The target was a C40 family peptidase from Arthrobacter sp. UM1, or possibly one domain of it: TKGGMDCSGFTRWVYSKAYGRDVLGATTAAQQSRSGKLTSAPQAGDLVLYSKGSAGTAYHVAIYLGNGRIAHEPKPGMRMTYGTLPSPKYSTAHVYYVHVQ

The starting binder was an antibody Fv, with heavy (HC) and light (LC) variable domains: VH: EVQLQQSGPELVKPGASVKMSCKASGYSSTNYLINWVKQSHGKSLEWIGRIFQLFDLIFYNQKFKGKATLTVDKSSRTAHMELRSLTSADSALYFCVRDSNEDPGALAYWGQGTTVTVSS VL: DILLTQSPAILSVSPGERVSFSCRASQSVGKYLHWYQQRTNGSPRLVIKYASTLQSGIPSRFSGSGSGTDFTLSINSVESEDIADYYCQQNYGQSATFGGGTKLEIK

Co-folded model of the target and the binder:
């Protein structure tokens, strides 16, 4: 829950707090890509998935905050960090948006 | 013990905006969440939305997008809700509400409510 | 949104009688359903959490049962202080929703 959380641990925590239950349940970005429906029109709260291929092979996940902003924990041991879309750090990735259930 | 103190009643004109406050005491956490609930015409309870304090992420009931704006002042631990373009349908009692860490999703802590009356 | 339907709108019972409140969900909410009591001029007060768990400080005459779509709040021996409106609420979905409420009257 603190220290050592990675990208998918952060998103899982956010959704657990928001719903009052562990709605994502998934421990990897790829698994979380299956937590809802793909959308081309993301809203605040949606998952942002970064992949070299399909959403199902995503290697990184963030929370969309609206207005081109994201929140994520990019690596274990790092604190929550704000970012932007487009994401310079992940510039070679395909970006997918998932609206959780 | 968590206590939620809400601002006093508001009498406002149609078309105006109103901003009400909710201040928590006895709560210390970077995971602070505040829910807002509308109670209209004697009984109906409607969840308006919830806001994370840490990064201003808001989950709105779709019905209230555009009507309500939720914010948090992190320095004073005060949550705010602004209602815009008021009509008589917005006259209601508005609660700020929270769960506990032990029982997430069960809304154990309710403010006393803020009455909004939109005069015709 | 998950619709919660409470019935009946009004329950009238004599002191000491058993009363039951019904809440039905439009889709399964598992055990993520909670019950609240609201007395006149008061704020809602959590009574039962997670379908059947009694909230601390609530008299043992209150109980809850059910899962999925059909839920019941019961008071096994109604007292005058129990006069109130009772609401169910779910947190299974992204948007929390409440039932329309049931008013308890003592006669």
């Amino acid at each position: 829950t603190k220290g050592g959380m990675d990208c998918s641990g952060f998103t899982r925590w956010v959704y657990s707090k928001a719903y009052g239950r562990d709605v994502l349940g998934a421990t990897t970005a790829a698994q979380q890509s299956r937590s809802g429906k793909l959308t081309s029109a993301p809203q605040a709260g949606d998952l942002v998935l970064y992949s070299k291929g399909s959403a199902g092979t995503a290697y990184h996940v963030a929370i969309y905050l609206g207005n081109g902003r994201i929140a994520h924990e990019p690596k274990p041991g790092m604190r929550m960090t704000y970012g932007t879309l487009p994401s310079p750090k992940y510039s070679t990735a395909h970006v997918y948006y998932v609206h959780v259930q | 013990e968590v206590q939620l103190q809400q601002s006093g009643p508001e009498l406002v004109k149609p078309g105006a905006s109103v901003k009400m406050s909710c201040k928590a005491s006895g709560y210390s956490s970077t995971n602070y969440l505040i829910n807002w609930v509308k109670q209209s015409h004697g009984k109906s309870l409607e969840w308006i939305g919830r806001i994370f304090q840490l990064f201003d992420l808001i989950f709105y009931n779709q019905k209230f997008k555009g009507k309500a704006t939720l914010t948090v002042d992190k320095s004073s631990r005060t949550a705010h809700m602004e209602l815009r373009s008021l009509t008589s349908a917005d006259s209601a009692l508005y609660f700020c509400v929270r769960d506990s860490n032990e029982d997430p999703g069960a809304l154990a802590y309710w403010g006393q409510g803020t009455t909004v009356t939109v005069s015709s | 949104d998950i619709l919660l339907t409470q019935s009946p709108a009004i329950l009238s019972v004599s002191p000491g009688e058993r009363v039951s409140f019904s809440c039905r969900a439009s889709q399964s909410v598992g055990k993520y359903l909670h019950w609240y009591q609201q007395r006149t001029n008061g704020s809602p007060r959590l009574v039962i959490k997670y379908a059947s768990t009694l909230q601390s400080g609530i008299p043992s005459r209150f109980s809850g049962s059910g899962s999925g779509t059909d839920f019941t709040l019961s008071i096994n021996s109604v007292e005058s202080e129990d006069i109130a409106d009772y609401y169910c609420q779910q947190n299974y979905g992204q948007s929390a929703t409440f039932g329309g409420g049931t008013k308890l009257e003592i006669k």

The site centred on a helical stretch of the target that presented F10, V14, Y15, K17, A18 and Y19. The heavy-chain loops covered this stretch and neighbouring residues such as G45, L65 and Y82, while the light chain met target Y19 and R21. Binder residues carry an HC or LC prefix throughout, and residues without one belong to the target. Numbering is sequential along each chain. All structures and binding outcomes were computer predictions, with none measured in the laboratory.

The first mutant carried HC D99L, replacing a CDR-H3 aspartate that had no consistent contact with the target. The change was predicted to weaken binding. The leucine only grazed target K17, and nearby HC N101 lost its hydrogen bond to that lysine. The aspartate may therefore have helped position the loop.

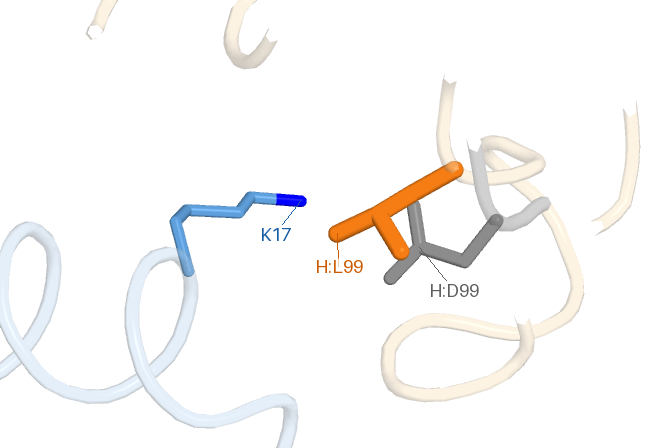
HC D99L is shown beside target K17, with the old side chain in gray, the new one in orange and the target in blue. Only one of the repeated predictions is pictured each time, with dashes for its possible hydrogen bonds; the discussion ignores those that don't recur across predictions.

HC Q53P altered a CDR-H2 glutamine that also lacked a lasting target contact. Predicted binding was reduced relative to the starting design. The proline found no partner either, but its neighbours shifted: HC F52 lost target A18, and HC L57 exchanged L65 for G45. Proline restricts the backbone and probably disturbed the loop's shape.

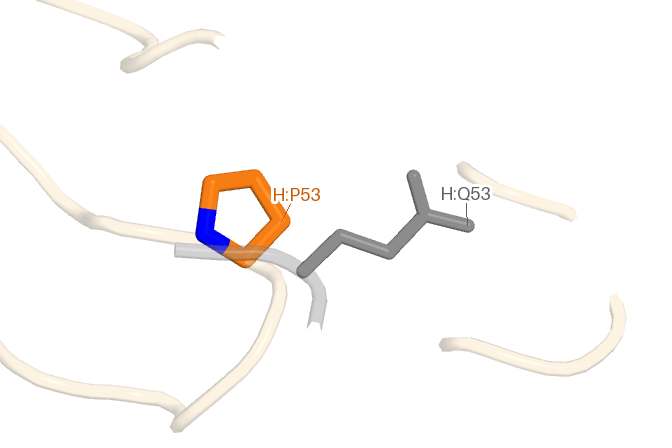
HC Q53P is shown with no target residue near enough to draw.

HC Y32H + HC L33F changed adjacent CDR-H1 residues, a tyrosine with no settled contact and a leucine resting against target K17. The pair was predicted to be beneficial and became the best design so far. HC F33 packed against both K17 and A18, while HC H32 brushed K17. New hydrogen bonds joined the HC N31 backbone to K17 and framework residue HC K74 to Y82, although HC F52 lost some packing. The broad phenyl ring may have covered the helix better, but neither change was tested alone.

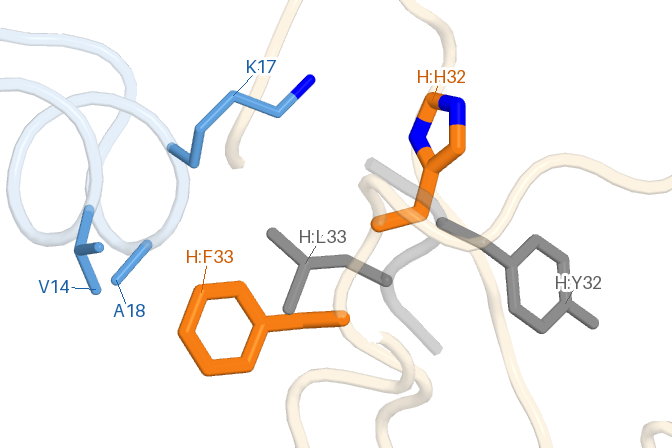
HC Y32H + HC L33F is shown with target V14, K17 and A18.

On this new background, HC R50Y replaced a CDR-H2 arginine that hydrogen-bonded to the backbone of target A18. It was predicted to be strongly deleterious. The mutant could not be placed reliably on the target, so no new contacts could be assigned. Arginine's long, flexible side chain is well suited to reaching a backbone carbonyl, and a rigid ring probably could not take over that role.

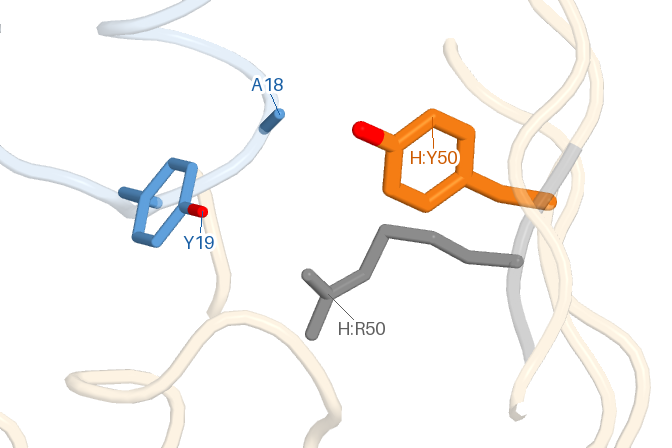
HC R50Y is shown with target A18 and Y19.

HC H32D + LC Y92E replaced the histidine that brushed target K17 and a CDR-L3 tyrosine that held R21 through packing and a backbone hydrogen bond. Predicted binding was greatly reduced. Yet both acids formed salt bridges, HC D32 with K17 and LC E92 with R21, and the earlier R21 contacts survived. Elsewhere, hydrogen bonds from HC K74 to Y82 and from LC N91 to A18 disappeared. Salt bridges may fail to repay the cost of stripping water from their charges, although the loss could not be traced to either change.

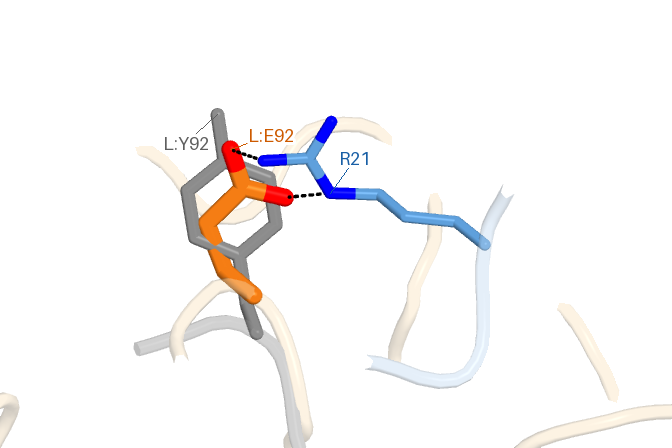
LC Y92E is shown with target R21.

HC G105Q added a side chain to a CDR-H3 glycine that lay in light contact with target K17, A18 and Y19. The change was predicted to be neutral and was not kept. Glutamine hydrogen-bonded to the K17 backbone and lay against A18 and Y19. The cost of ordering a flexible side chain may have offset these gains.

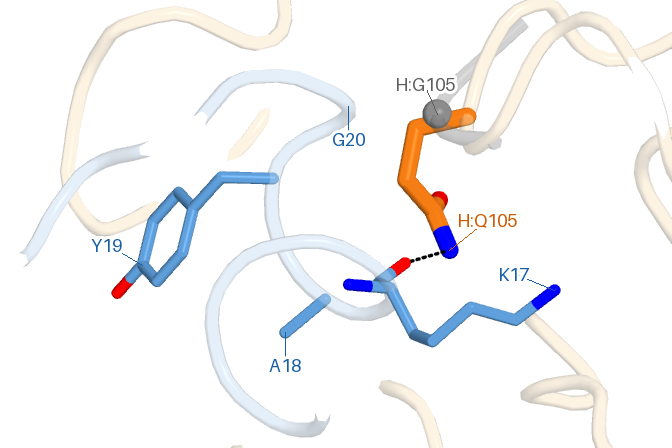
HC G105Q is shown with target K17, A18, Y19 and G20.

HC H32W + HC R50F exchanged the histidine near target K17 and the arginine bonded to the A18 backbone. Together they were predicted to diminish binding sharply, and no trustworthy arrangement of the complex emerged. The tryptophan's share was unknown, but the resemblance to HC R50Y pointed to loss of the arginine as a likely cause.

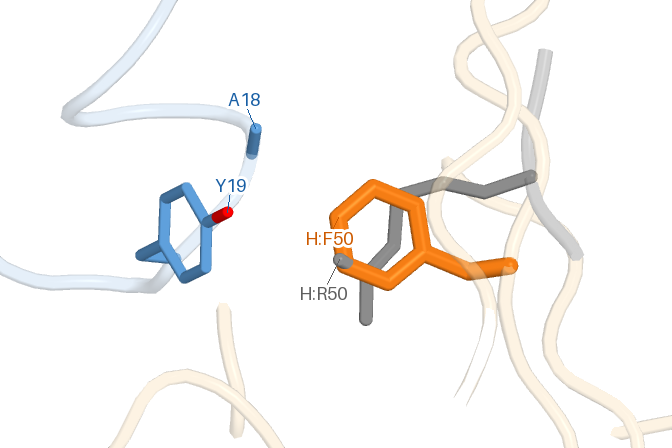
HC R50F is shown with target A18 and Y19.

LC Q94S shortened a CDR-L3 glutamine that, in the best design so far, hydrogen-bonded to target H99 and the V100 backbone. Predicted binding was essentially unchanged, and the glutamine stayed. Serine gave up those bonds and merely skimmed Y19, suggesting that they had offered little advantage over bonds to water.

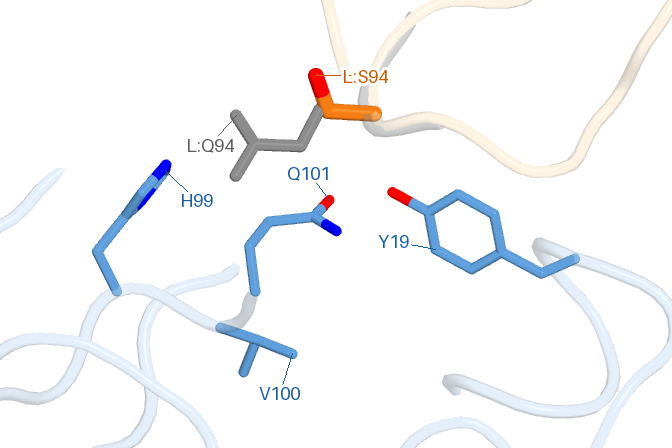
LC Q94S is shown with target Y19, H99, V100 and Q101.

HC F59V replaced a CDR-H2 phenylalanine seated against target Y15 and G45. This mutant was predicted to weaken binding severely. Valine made only a glancing contact with A44. Although still hydrophobic, it was probably too short to span the surface that the ring had covered.

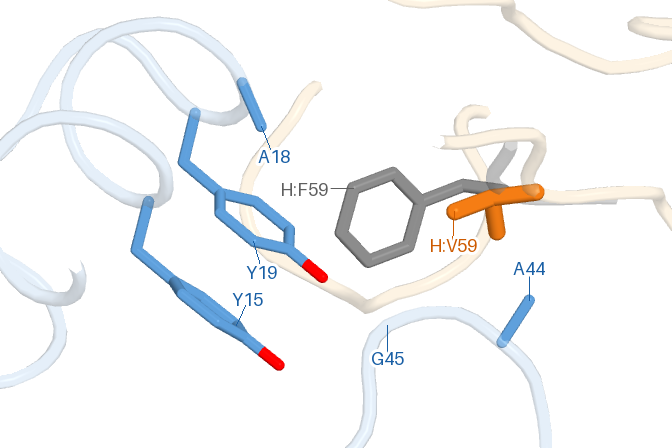
HC F59V is shown with target Y15, A18, Y19, A44 and G45.

HC L54E put an acid in place of a CDR-H2 leucine that lightly touched target W13 and Y82. It was predicted to be neutral and was set aside. The glutamate remained in faint contact with Y82, while HC K74 lost its hydrogen bond to that tyrosine. Apparently this peripheral position tolerated charge, and the framework bond was dispensable.

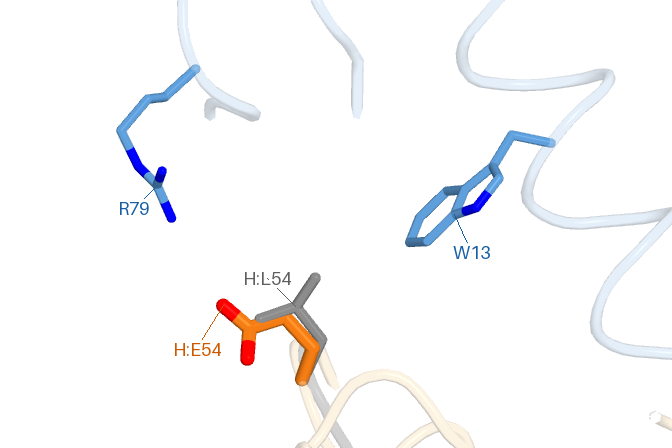
HC L54E is shown with target W13 and R79.

HC G105W returned to the glycine bordering target K17, A18 and Y19. Predicted binding was much reduced. Tryptophan packed against Y19 and hydrogen-bonded to the A18 backbone, but LC N91 lost its own bond to A18, LC Q94 lost H99, and HC F59 moved from Y15 to A18. Since glutamine had been tolerated here, the likely problem was a large, rigid ring crowding its neighbours.

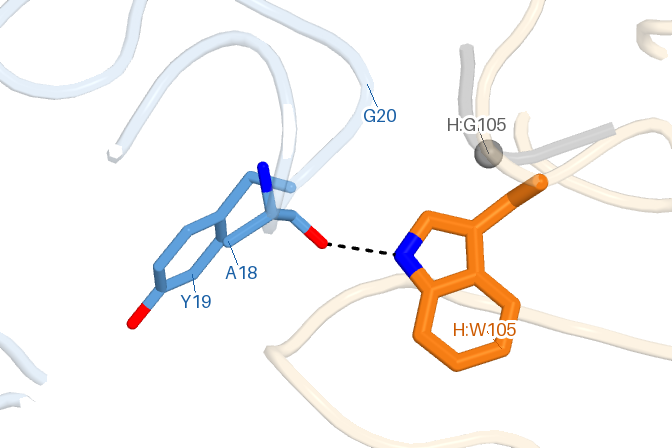
HC G105W is shown with target A18, Y19 and G20.

HC F55V + LC Y32E replaced two aromatic residues. The CDR-H2 phenylalanine lay among target F10, V14, L65, A71, M80 and Y82, and the CDR-L1 tyrosine leaned on R21. The combination was predicted to be deleterious. Valine retained only A71 and M80, and glutamate packed against R21 without forming a salt bridge. Poorer filling of the hydrophobic patch was a plausible cause, though the two effects were not separated.

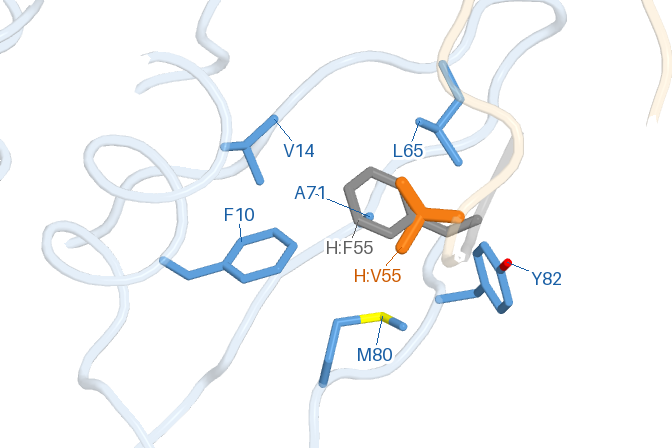
HC F55V is shown with target F10, V14, L65, A71, M80 and Y82.

LC Q94R revisited the glutamine bonded to target H99 and V100. The change was predicted to boost binding, and it joined the CDR-H1 pair in the best design so far. Arginine formed a salt bridge with D46, hydrogen-bonded to the backbones of A44 and V100, and packed against Y19, H99 and Q101. Its reach and charge probably suited a polar site that neither glutamine nor serine could fully engage. The bond from LC N91 to A18 was lost here too, so its loss alone was unlikely to explain the earlier setbacks.

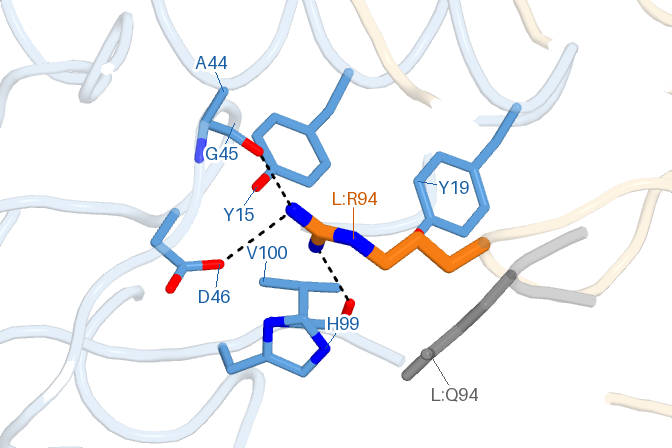
LC Q94R is shown with target residues including Y19, A44, D46, H99 and V100.

HC D56E lengthened a CDR-H2 aspartate that formed a salt bridge with target R69. Predicted binding was about the same, so the aspartate was retained. Glutamate made the same bridge, suggesting that the pairing could accommodate either length.

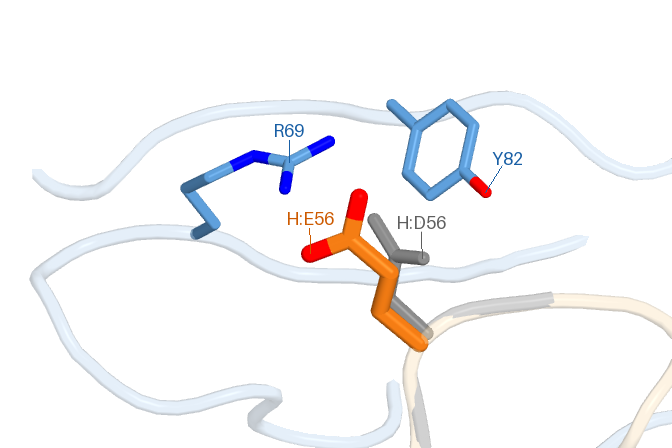
HC D56E is shown with target R69 and Y82.

HC L57I swapped a CDR-H2 leucine, in contact with target I63 and L65, for its isomer. Predicted binding was improved, making this mutant the best design so far. Isoleucine kept those partners and also reached V14 and A71. Around it, HC F55 relinquished V14 and L65, HC F33 gained V14, HC F59 regained Y15, and LC N91 recovered its bond to A18. Branching nearer the backbone seemingly let the hydrophobic side chains fit together better.

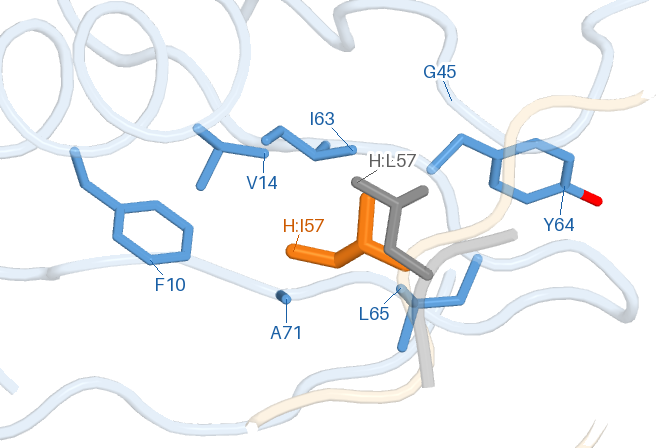
HC L57I is shown with target residues including V14, I63, L65 and A71.

HC I57V then trimmed a carbon from the isoleucine lying against target V14, I63, L65 and A71. The change was predicted to be neutral, and isoleucine remained. Valine lost only A71. Both residues branch at the beta carbon, unlike leucine, which supported the idea that shape mattered more than size here.

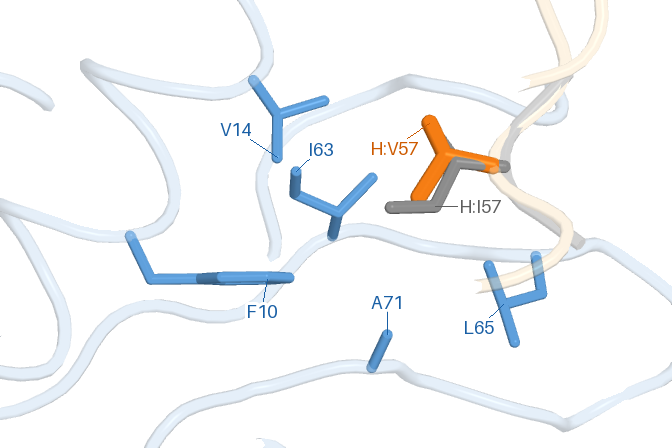
HC I57V is shown with target F10, V14, I63, L65 and A71.

HC G105R + LC Y32N changed the CDR-H3 glycine, now just touching target G20, and the tyrosine resting on R21. The pair was predicted to weaken binding greatly. The new arginine packed along A18, Y19 and G20 and bonded to the backbone there, but brought its positive charge close to R21. Asparagine scarcely reached R21, and HC R50 and LC N91 each lost contacts with A18. Repulsion, crowding and lost aromatic packing could all have contributed.

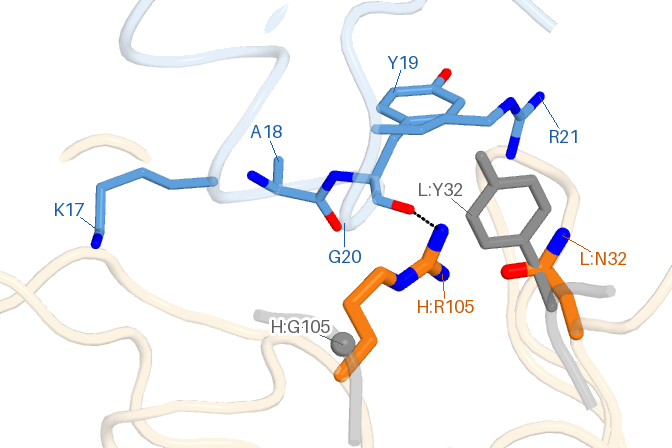
HC G105R + LC Y32N is shown with target K17 through R21.

LC Y92H replaced the CDR-L3 tyrosine that lay against target R21 and bonded to it through the backbone. Predicted binding was effectively unchanged, and the tyrosine was kept. Histidine preserved both interactions, probably because a smaller ring could still cover the arginine and the hydrogen bond required only the main chain.

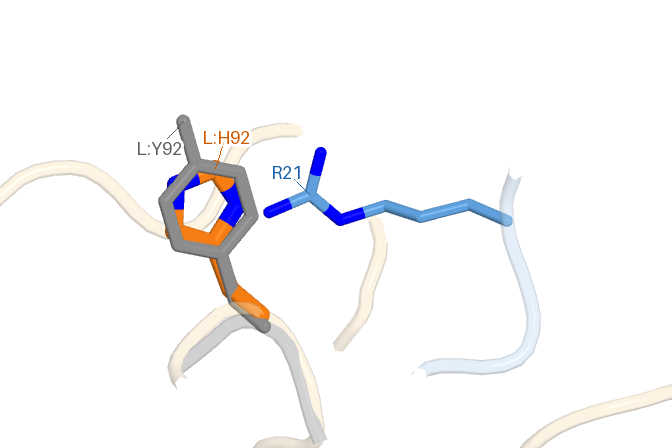
LC Y92H is shown with target R21.

The best design overall carried HC Y32H + HC L33F + HC L57I + LC Q94R. Its interface was modelled with confidence, and its predicted binding was greatly improved over the start.

Its sequence was: VH: EVQLQQSGPELVKPGASVKMSCKASGYSSTNHFINWVKQSHGKSLEWIGRIFQLFDIIFYNQKFKGKATLTVDKSSRTAHMELRSLTSADSALYFCVRDSNEDPGALAYWGQGTTVTVSS VL: DILLTQSPAILSVSPGERVSFSCRASQSVGKYLHWYQQRTNGSPRLVIKYASTLQSGIPSRFSGSGSGTDFTLSINSVESEDIADYYCQQNYGRSATFGGGTKLEIK

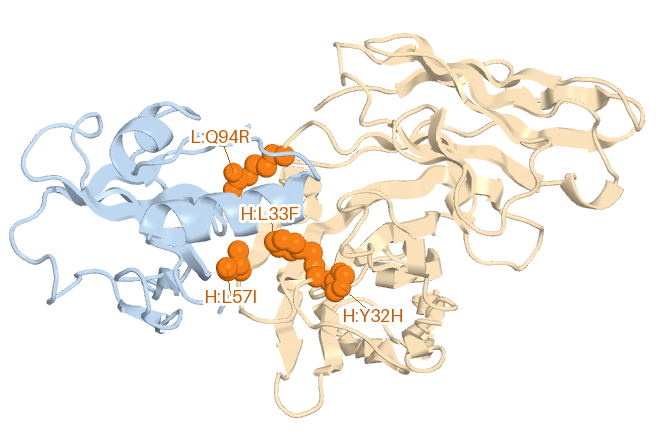
The final complex is shown with the target in pale blue, the binder in pale orange and the changed side chains as orange spheres.

For this target, the predictions favoured close hydrophobic packing over the helix and adjoining strands. That meant aromatic rings at HC 33, 52, 55 and 59, with the clearest evidence at HC 59, and a beta-branched residue at HC 57 facing target V14, I63 and L65. They also favoured two arginines, one at HC 50 reaching the A18 backbone and one at LC 94 engaging D46 and nearby backbone groups. Rings at LC 32 and LC 92 covered target R21, with tyrosine or histidine serving at LC 92, and either acid suited HC 56 opposite R69.

The predictions disfavoured aromatic replacements at HC 50, a small side chain at HC 59, tryptophan at HC 105, and the apparently loop-disturbing HC Q53P and HC D99L. Paired changes that set new charges of either sign beside target R21 also fared poorly. Added hydrogen bonds and salt bridges did not by themselves improve predicted binding, which seemed to depend on how well each side chain fitted both the target and its own neighbours.